Biochemist: The target is a plasmid stabilization protein from Geoalkalibacter subterraneus, possibly one domain of it: MAHRIVWSPQALSDVEGIAEYIEQDSPFYARTVVARIVAATRNLVQFPMTGRVVPEMRDFAFREVFAFNYRIIYQVEETVVTIVAVVHGKRLLDTGCDE

The starting binder is a nanobody, numbered sequentially along its chain: QVQLVESGGGLVQAGGSLRLSCAVSGRFSSFDVYGWFRQAPGKEREFVATISKSDGSTLYADSVKGRFTISRDTAKNMVFLQMNSLKIEDTALYYCAVGIVDSDEDAPNEDNYLYWGQGTQVTVSS

This is the structural model for those sequences.
């Protein structure tokens, strides 16, 4: 059962912000981090339930996988996996997918 | 945000040629690959061609190999698709996209592409 990956505007903004922060010191490492984040979502096409349920969210459809110290928050729907946010692992989500 | 704008589509007779262009703009430059994809009416979107940002290596779908050529202008951050010997079955909405891959063999997988253009229509008539 295959799903399509869709990136929300917030998740793209998160990735851009991470890349911009790291690029100040190392453009190479910024690319490496972004590539790892994207690679971590690739398995969700076939195995959308592989991530764990996000503990601060009250909906079983929201799950997370990790790349380095980043939490990749995604929502599983019938034919689509939506990447909702990418946040640093020590950051707790308030009931939404933002901030 | 990255923006992609396709142009160059249109109506052309079978056997003819078209050149599609894709302007890529925005501050985010960590992409590894540029790609062209197409979607015919009632069909799934399919891979057409990719070109690597770093070394210019290319991949083509078997259905277009020898007829289509992907290229880029690095100074202007533009990607092109030269389409020759067009067939009726090439009729589709053509999308430009940019992505990040672990290896070149993953470049045909549309799931690796983060930003997409709105598409430009190519219609091939008999």
């Amino acid at each position: 059962m295959a799903h399509r990956i869709v990136w929300s505007p917030q998740a793209l903004s998160d990735v851009e912000g991470i890349a911009e922060y790291i690029e100040q010191d190392s453009p190479f490492y910024a690319r490496t981090v972004v590539a790892r984040i994207v690679a971590a979502t690739r398995n969700l096409v076939q195995f959308p339930m592989t991530g764990r349920v996000v503990p601060e969210m009250r909906d079983f459809a929201f799950r997370e996988v990790f790349a380095f110290n980043y939490r990749i928050i995604y929502q599983v729907e019938e034919t689509v996996v939506t990447i909702v946010a990418v946040v640093h692992g020590k950051r707790l989500l308030d009931t939404g997918c933002d901030e | 945000q990255v923006q992609l704008v396709e142009s160059g589509g249109g109506l052309v007779q079978a056997g003819g040629s078209l050149r599609l262009s894709c302007a890529v703009s925005g501050r985010f430059s960590s992409f590894d690959v540029y790609g062209w994809f197409r979607q015919a009416p009632g069909k799934e979107r399919e891979f057409v061609a990719t070109i690597s940002k770093s070394d210019g290596s290319t991949l083509y779908a078997d259905s277009v190999k020898g007829r289509f050529t992907i290229s880029r202008d690095t100074a202007k951050n533009m990607v092109f698709l030269q389409m020759n010997s067009l067939k009726i079955e090439d009729t589709a909405l053509y999308y430009c996209a940019v992505g990040i891959v672990d290896s070149d063999e993953d470049a045909p997988n549309e799931d690796n592409y983060l930003y997409w253009g709105q598409g430009t229509q190519v219609t091939v008539s008999s």

How does it sit?

Structural biologist: The structures and binding effects here are a prediction model's presumably sensible guesses, not measurements. In the binder's CDR1 loop, Arg27, Ser30 and Asp32 make polar contacts with target Glu20, Glu23 and Arg31, while Phe28 rests on target Glu16 and Ala19. In CDR3, Ile100 covers target Val34, Ala35 and Val38, Asp111 touches target Ile5, and Asp102, Asp106 and Asn112 engage target Arg42. Binder Leu114 and Tyr115 lie against target Leu12, the tyrosine also hydrogen-bonding to Glu16. This is our baseline until a favored design replaces it.

Biochemist: What does changing binder Asp32 to Leu do?

Structural biologist: The calculation is indifferent, so Asp32 stays. Aspartate forms a salt bridge with target Arg31, which leucine cannot, but the variant's pose is too uncertain to interpret.

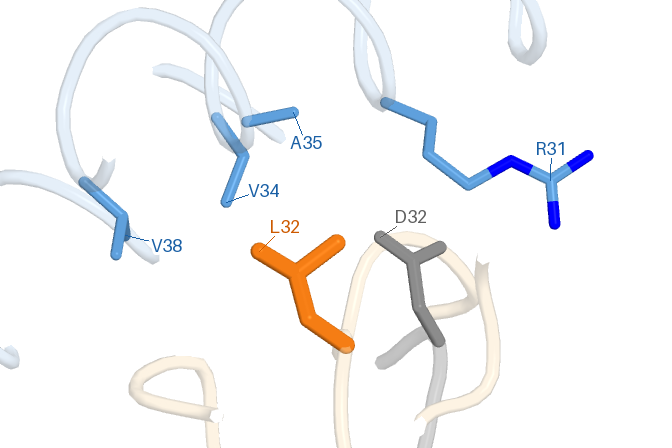
Asp32 to Leu near target Arg31, with the old side chain gray, the new one orange and target residues blue. Each close-up shows one of several predicted models, with close polar atoms joined by dashes; some don't hold up in repeat predictions, and the text doesn't count them.

Biochemist: And Ile100 to Pro?

Structural biologist: It is favored and becomes the baseline. Proline covers the same target residues, Val34, Ala35 and Val38, and its ring may usefully stiffen the loop. Contacts shift elsewhere: binder Phe31 reaches target Val15 and Val34, while binder Asp102 and Asn112 lose polar links to target Arg42.

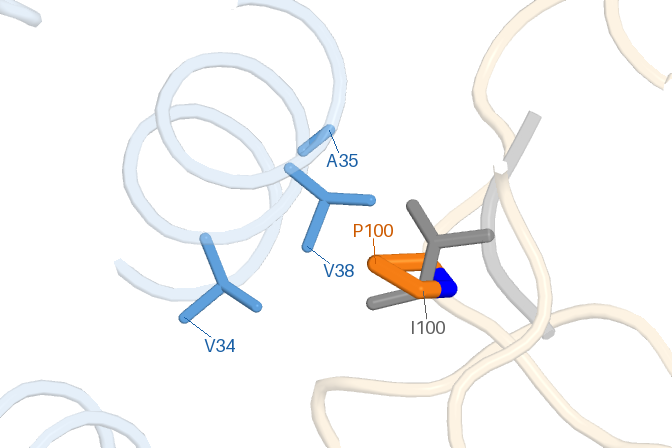
Ile100 to Pro beside target Val34, Ala35 and Val38.

Biochemist: Leu114 to Val with Tyr115 to Thr?

Structural biologist: The calculation strongly disfavors that. Leucine touches target Trp7, Leu12 and Val38, and tyrosine bonds to target Glu16. Shorter side chains may fit this patch poorly, though neither can be placed reliably.

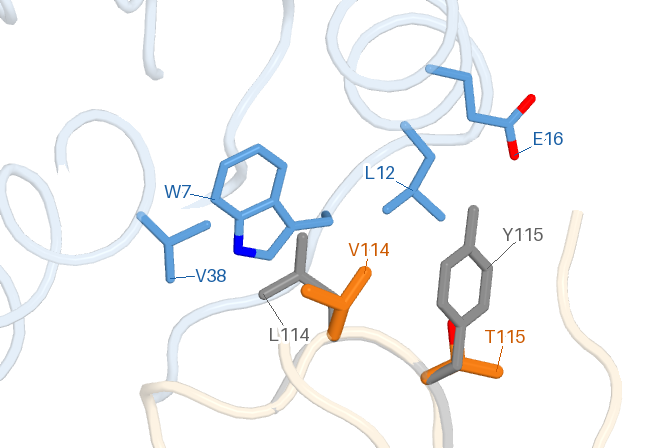
Leu114 to Val and Tyr115 to Thr, overlaid on the baseline pose, with target Trp7, Leu12, Glu16 and Val38.

Biochemist: What about Ser30 to Ile, Asp106 to Ala, Asn109 to Asp and Asp111 to Asn?

Structural biologist: Together they are favored, and all carry forward. Position 30 trades a hydrogen bond with target Glu23 for nonpolar contact with target Val34. The salt bridge to target Arg42 passes from position 106 to Asp109, and Asn111 hydrogen-bonds to the backbone of target Ile5. No single substitution can take the credit.

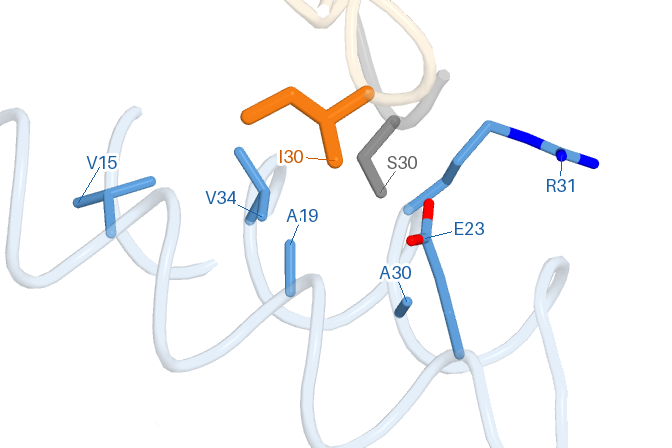
Ser30 to Ile near target Glu23, Arg31 and Val34.

Biochemist: Leu114 to Trp?

Structural biologist: It is heavily disfavored. Tryptophan keeps leucine's partners and adds target Val15, but binder Pro100 loses target Ala35. The bulky ring may disturb the neighboring fit.

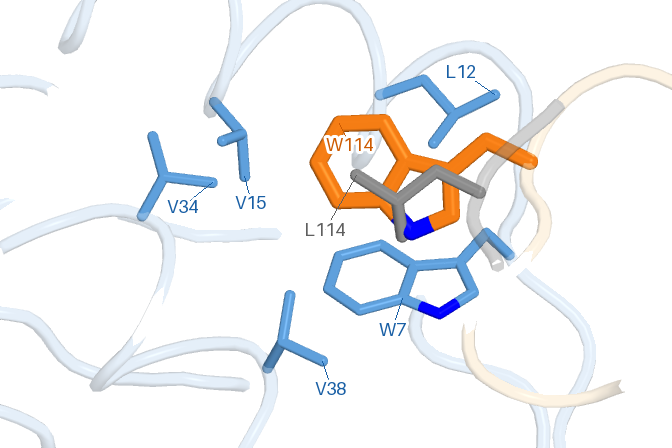
Leu114 to Trp among target Trp7, Leu12, Val15 and Val38.

Biochemist: Ser29 to Lys, with Ala106 to Asp?

Structural biologist: Neither favored nor disfavored, so the baseline stands. Asp106 regains its salt bridge to target Arg42, while Lys29 gives up serine's hydrogen bond to target Glu23. The effects may cancel.

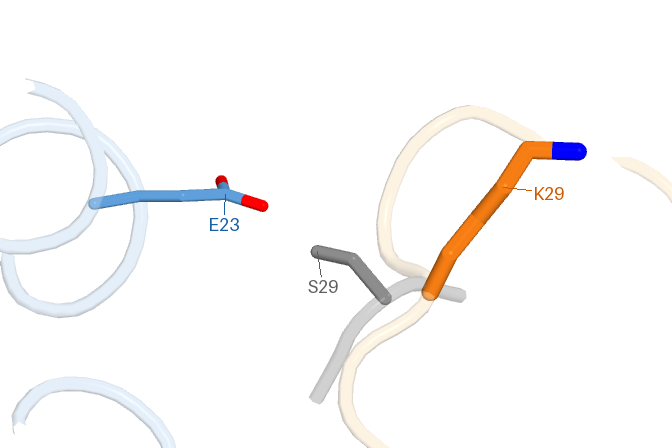
Ser29 to Lys beside target Glu23.

Biochemist: How about Ile30 to Leu and Tyr115 to Ser?

Structural biologist: The pair is disfavored by a wide margin. Leucine still touches target Val34, whereas serine loses tyrosine's contacts with target Leu12 and Glu16. That loss seems the likelier cause, though it is not isolated.

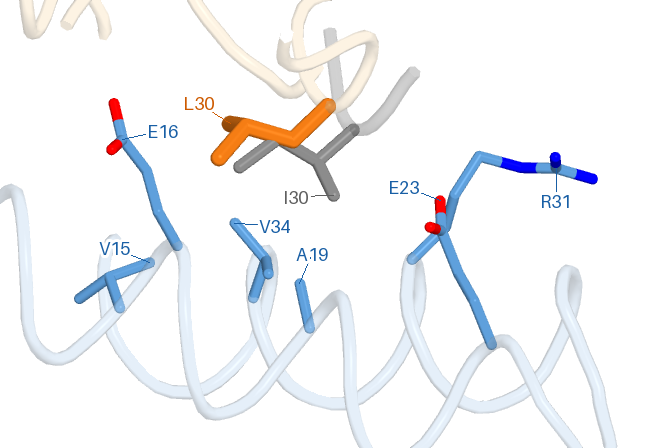
Ile30 to Leu near target Ala19, Arg31 and Val34.

Biochemist: Arg27 to Asp alongside Leu114 to Trp?

Structural biologist: This design is strongly disfavored too. Neither residue at 27 has a stable partner. With tryptophan present, binder Pro100 again leaves target Ala35, and this time binder Asp109 also loses its salt bridge to target Arg42.

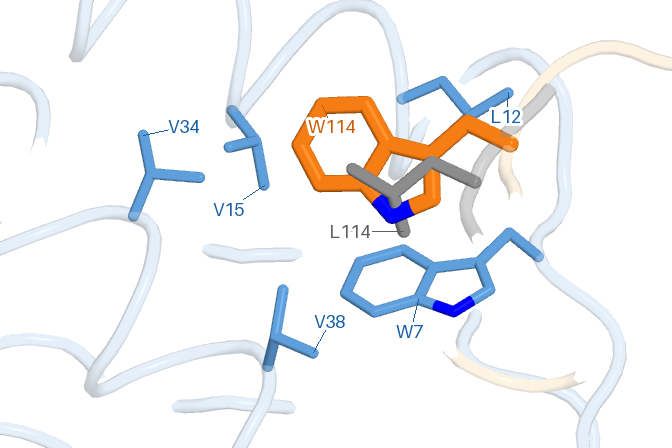
Leu114 to Trp with target Trp7, Leu12, Val15 and Val38.

Biochemist: Asn112 to Val?

Structural biologist: The calculation favors it, and it joins the baseline. Asparagine only grazes target Val38, while valine settles against both Val38 and Arg42. A small nonpolar group plausibly suits the target's valine and the hydrocarbon stem of its arginine. Binder Glu105 also gains a salt bridge to that arginine.

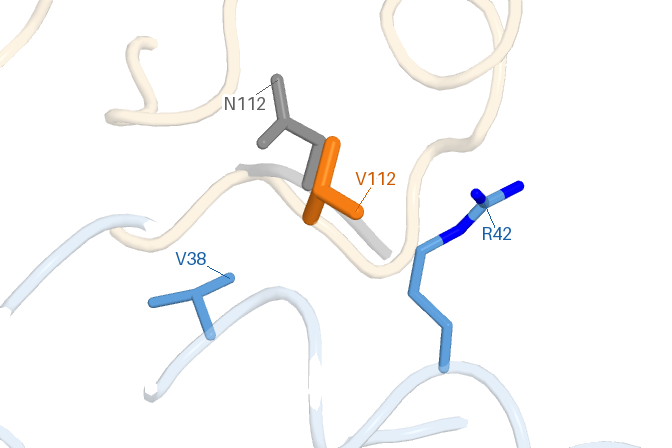
Asn112 to Val beside target Val38 and Arg42.

Biochemist: Ile30 to Trp plus Leu114 to Trp?

Structural biologist: They are sharply disfavored. The rings add target Glu16 and Val15, respectively, but binder Pro100 loses target Ala35 and the Glu105 salt bridge disappears. Extra bulk seems to cost existing contacts.

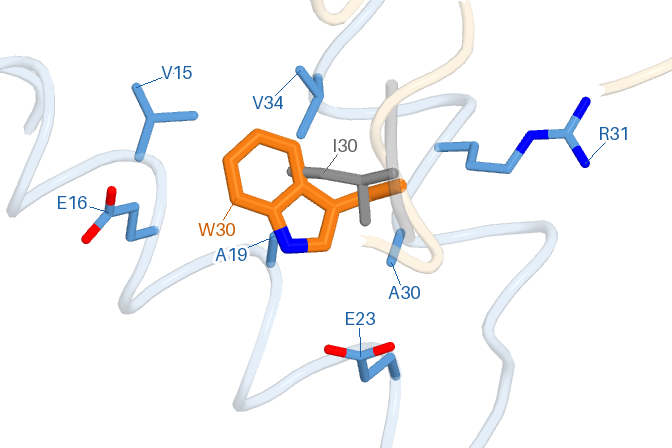
Ile30 to Trp near target Glu16, Ala19, Arg31 and Val34.

Biochemist: What happens with Ala106 to Arg and Asp109 to Tyr?

Structural biologist: The calculation disfavors them heavily. Both positions lose touch with target Arg42. Removing an acid and adding a positive charge near an arginine is probably a poor electrostatic match.

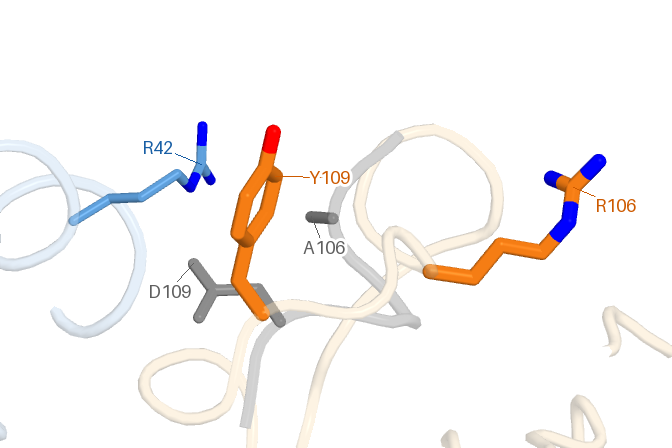
Asp109 to Tyr and Ala106 to Arg around target Arg42.

Biochemist: Ser54 to Asp, in CDR2?

Structural biologist: It comes out about level and is not kept. Serine has no lasting partner, while aspartate forms a salt bridge with target Arg31. The cost of stripping water from the charges may offset their attraction.

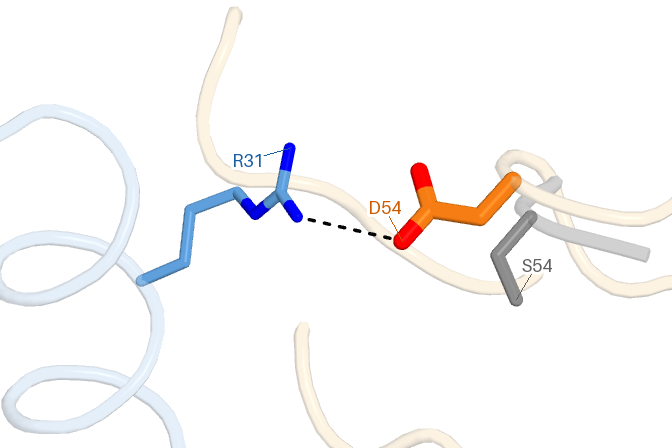
Ser54 to Asp beside target Arg31.

Biochemist: Asp32 to Asn with Asp109 to Ser?

Structural biologist: That is disfavored. Asn32 makes fuller contact with target Arg31, but Ser109 lets go of target Arg42, and binder Glu105 loses its salt bridge there too. Binder Val101 also leaves target Ala35 and Val38. These losses may outweigh the CDR1 gains.

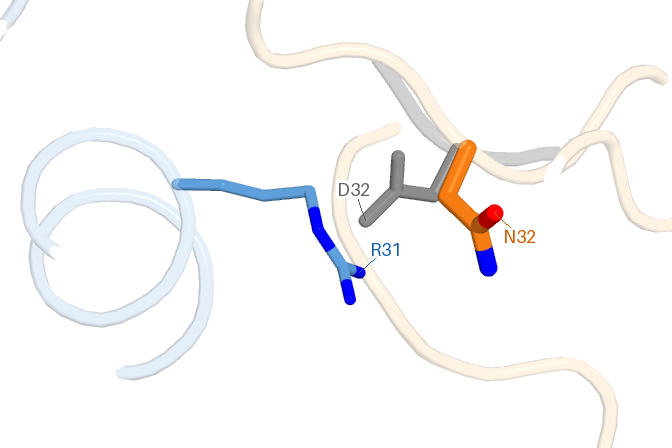
Asp32 to Asn beside target Arg31.

Biochemist: Leu114 to Val and Tyr115 to Leu?

Structural biologist: The design is strongly disfavored. Valine retains target Trp7, Leu12 and Val38, but Leu115 holds neither of tyrosine's partners, and binder Asn111 loses its bond to the target backbone. Hydrophobicity alone seems insufficient at 115, though valine may share the blame.

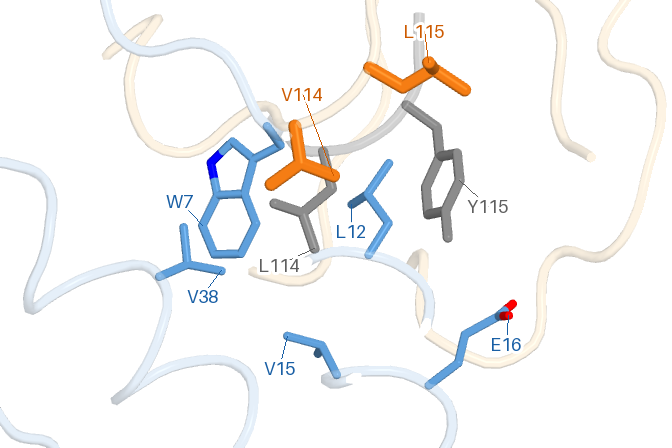
Leu114 to Val and Tyr115 to Leu near target Trp7, Leu12, Glu16 and Val38.

Biochemist: Ala106 to Trp?

Structural biologist: The calculation disfavors it. Tryptophan keeps alanine's contact with target Arg42 and adds target Ala39, but binder Glu105 loses its salt bridge, perhaps crowded out by the ring.

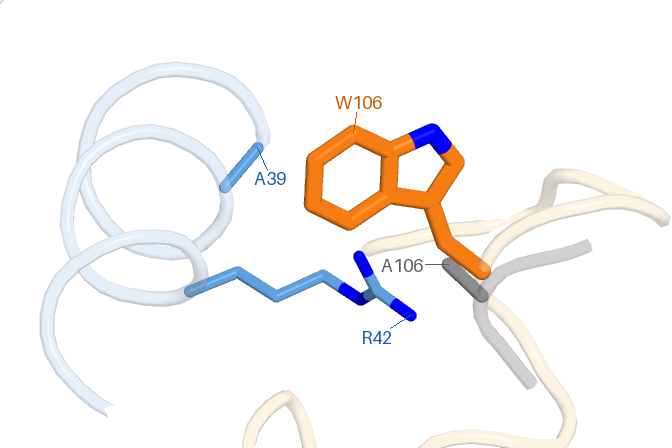
Ala106 to Trp beside target Ala39 and Arg42.

Biochemist: And Ile30 to Val with Tyr115 to Glu?

Structural biologist: Also disfavored. Valine keeps isoleucine's partners and adds target Glu23 and Ala30. Glutamate, however, puts a negative charge beside target Glu16, presumably turning a hydrogen bond into repulsion.

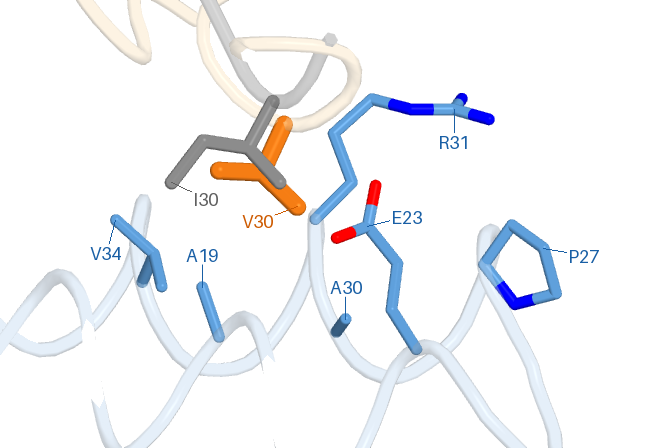
Ile30 to Val among target Ala19, Glu23, Ala30, Arg31 and Val34.

Biochemist: What of Pro100 to Ser, Asp109 to Ser, Asn111 to Gly and Tyr115 to Ile?

Structural biologist: The set is greatly disfavored. Ser100 swaps proline's nonpolar contacts for a hydrogen bond to the backbone of target Ala35. Ser109 loses target Arg42, Gly111 loses target Ile5, and Ile115 keeps target Leu12 without the bond to Glu16. Any of these could contribute.

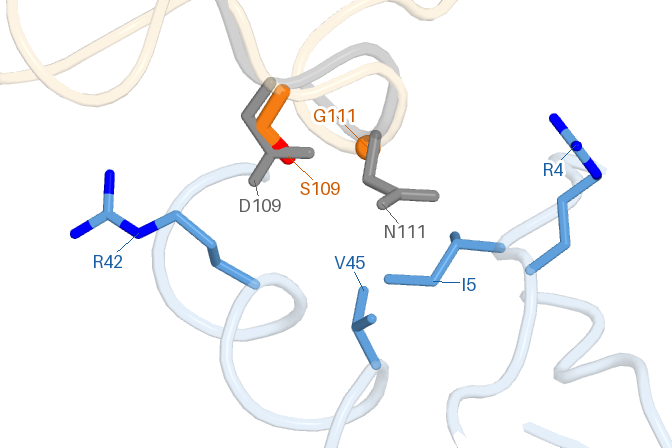
Asn111 to Gly and Asp109 to Ser near target Ile5, Arg42 and Val45.

Biochemist: Phe31 to Tyr and Asp32 to Pro?

Structural biologist: The calculation favors the pair, making a new baseline. Phenylalanine has no stable contact at this stage, whereas tyrosine, with its added hydroxyl, hydrogen-bonds to target Glu16. Binder Gln1 and Tyr115 gain contacts there too. Proline gives up a glancing touch on target Arg31 and might shape the loop, but the two effects cannot be separated.

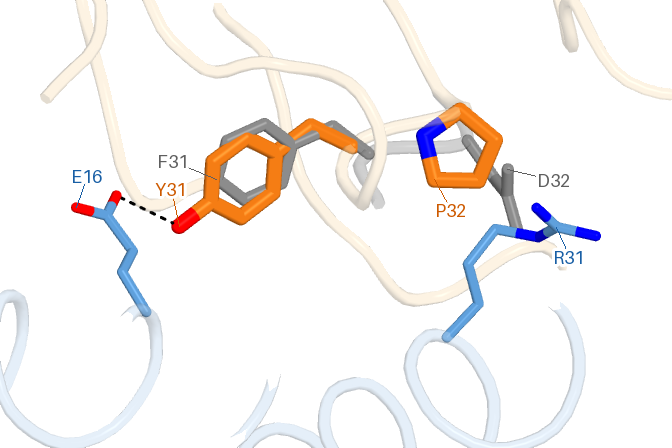
Phe31 to Tyr and Asp32 to Pro with target Glu16 and Arg31.

Biochemist: Phe28 to Thr and Val101 to Ile?

Structural biologist: They are favored, and both are kept. Position 28 has no steady partner before or after. Isoleucine meets target Ala35, Val38 and Ala39 just as valine does. Its extra carbon may fill the space better, but the contacts alone don't explain the gain.

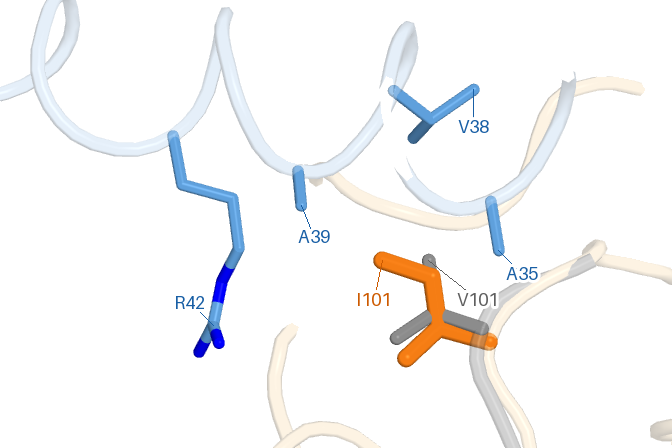
Val101 to Ile beside target Ala35, Val38, Ala39 and Arg42.

Biochemist: Which design comes out best overall?

Structural biologist: That one, which has a confidently predicted interface and is strongly favored over the start: QVQLVESGGGLVQAGGSLRLSCAVSGRTSIYPVYGWFRQAPGKEREFVATISKSDGSTLYADSVKGRFTISRDTAKNMVFLQMNSLKIEDTALYYCAVGPIDSDEAAPDENVYLYWGQGTQVTVSS

It carries Phe28 to Thr, Ser30 to Ile, Phe31 to Tyr, Asp32 to Pro, Ile100 to Pro, Val101 to Ile, Asp106 to Ala, Asn109 to Asp, Asp111 to Asn and Asn112 to Val.

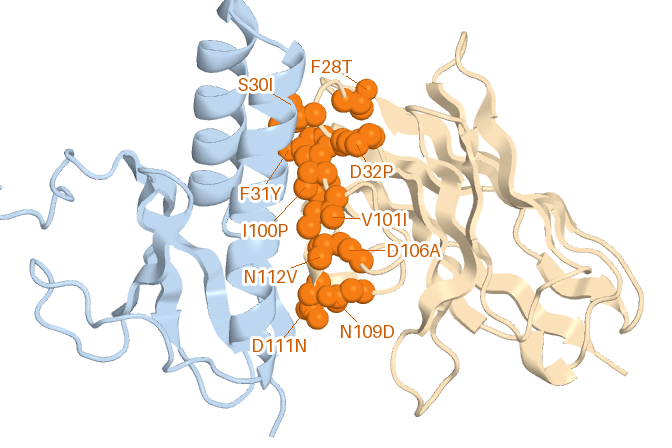
The final complex, with the target pale blue, the binder pale orange and side chains that differ from the start as orange spheres.

Biochemist: So what does this target want from a binder?

Structural biologist: The predictions favor compact nonpolar side chains along its helices: binder Ile30, Pro100, Ile101 and Val112 over the target face from Val34 to Arg42, and binder Leu114 against target Trp7, Leu12 and Val38.

Around that core, they favor matched polar partners: binder Tyr31 and Tyr115 for target Glu16, the acids Glu105 and Asp109 for target Arg42, and Asn111 for the backbone of target Ile5. Binder Arg27 and Ser29 meet the acidic patch at target Glu20 and Glu23. Among the retained substitutions, only Pro100 and Val112 are favored in isolation.

The predictions argue against tryptophan at binder position 114 or 106. Every design replacing Tyr115 or Asp109 is also disfavored, though always alongside other substitutions. An added contact or salt bridge need not improve predicted binding, especially when it displaces another.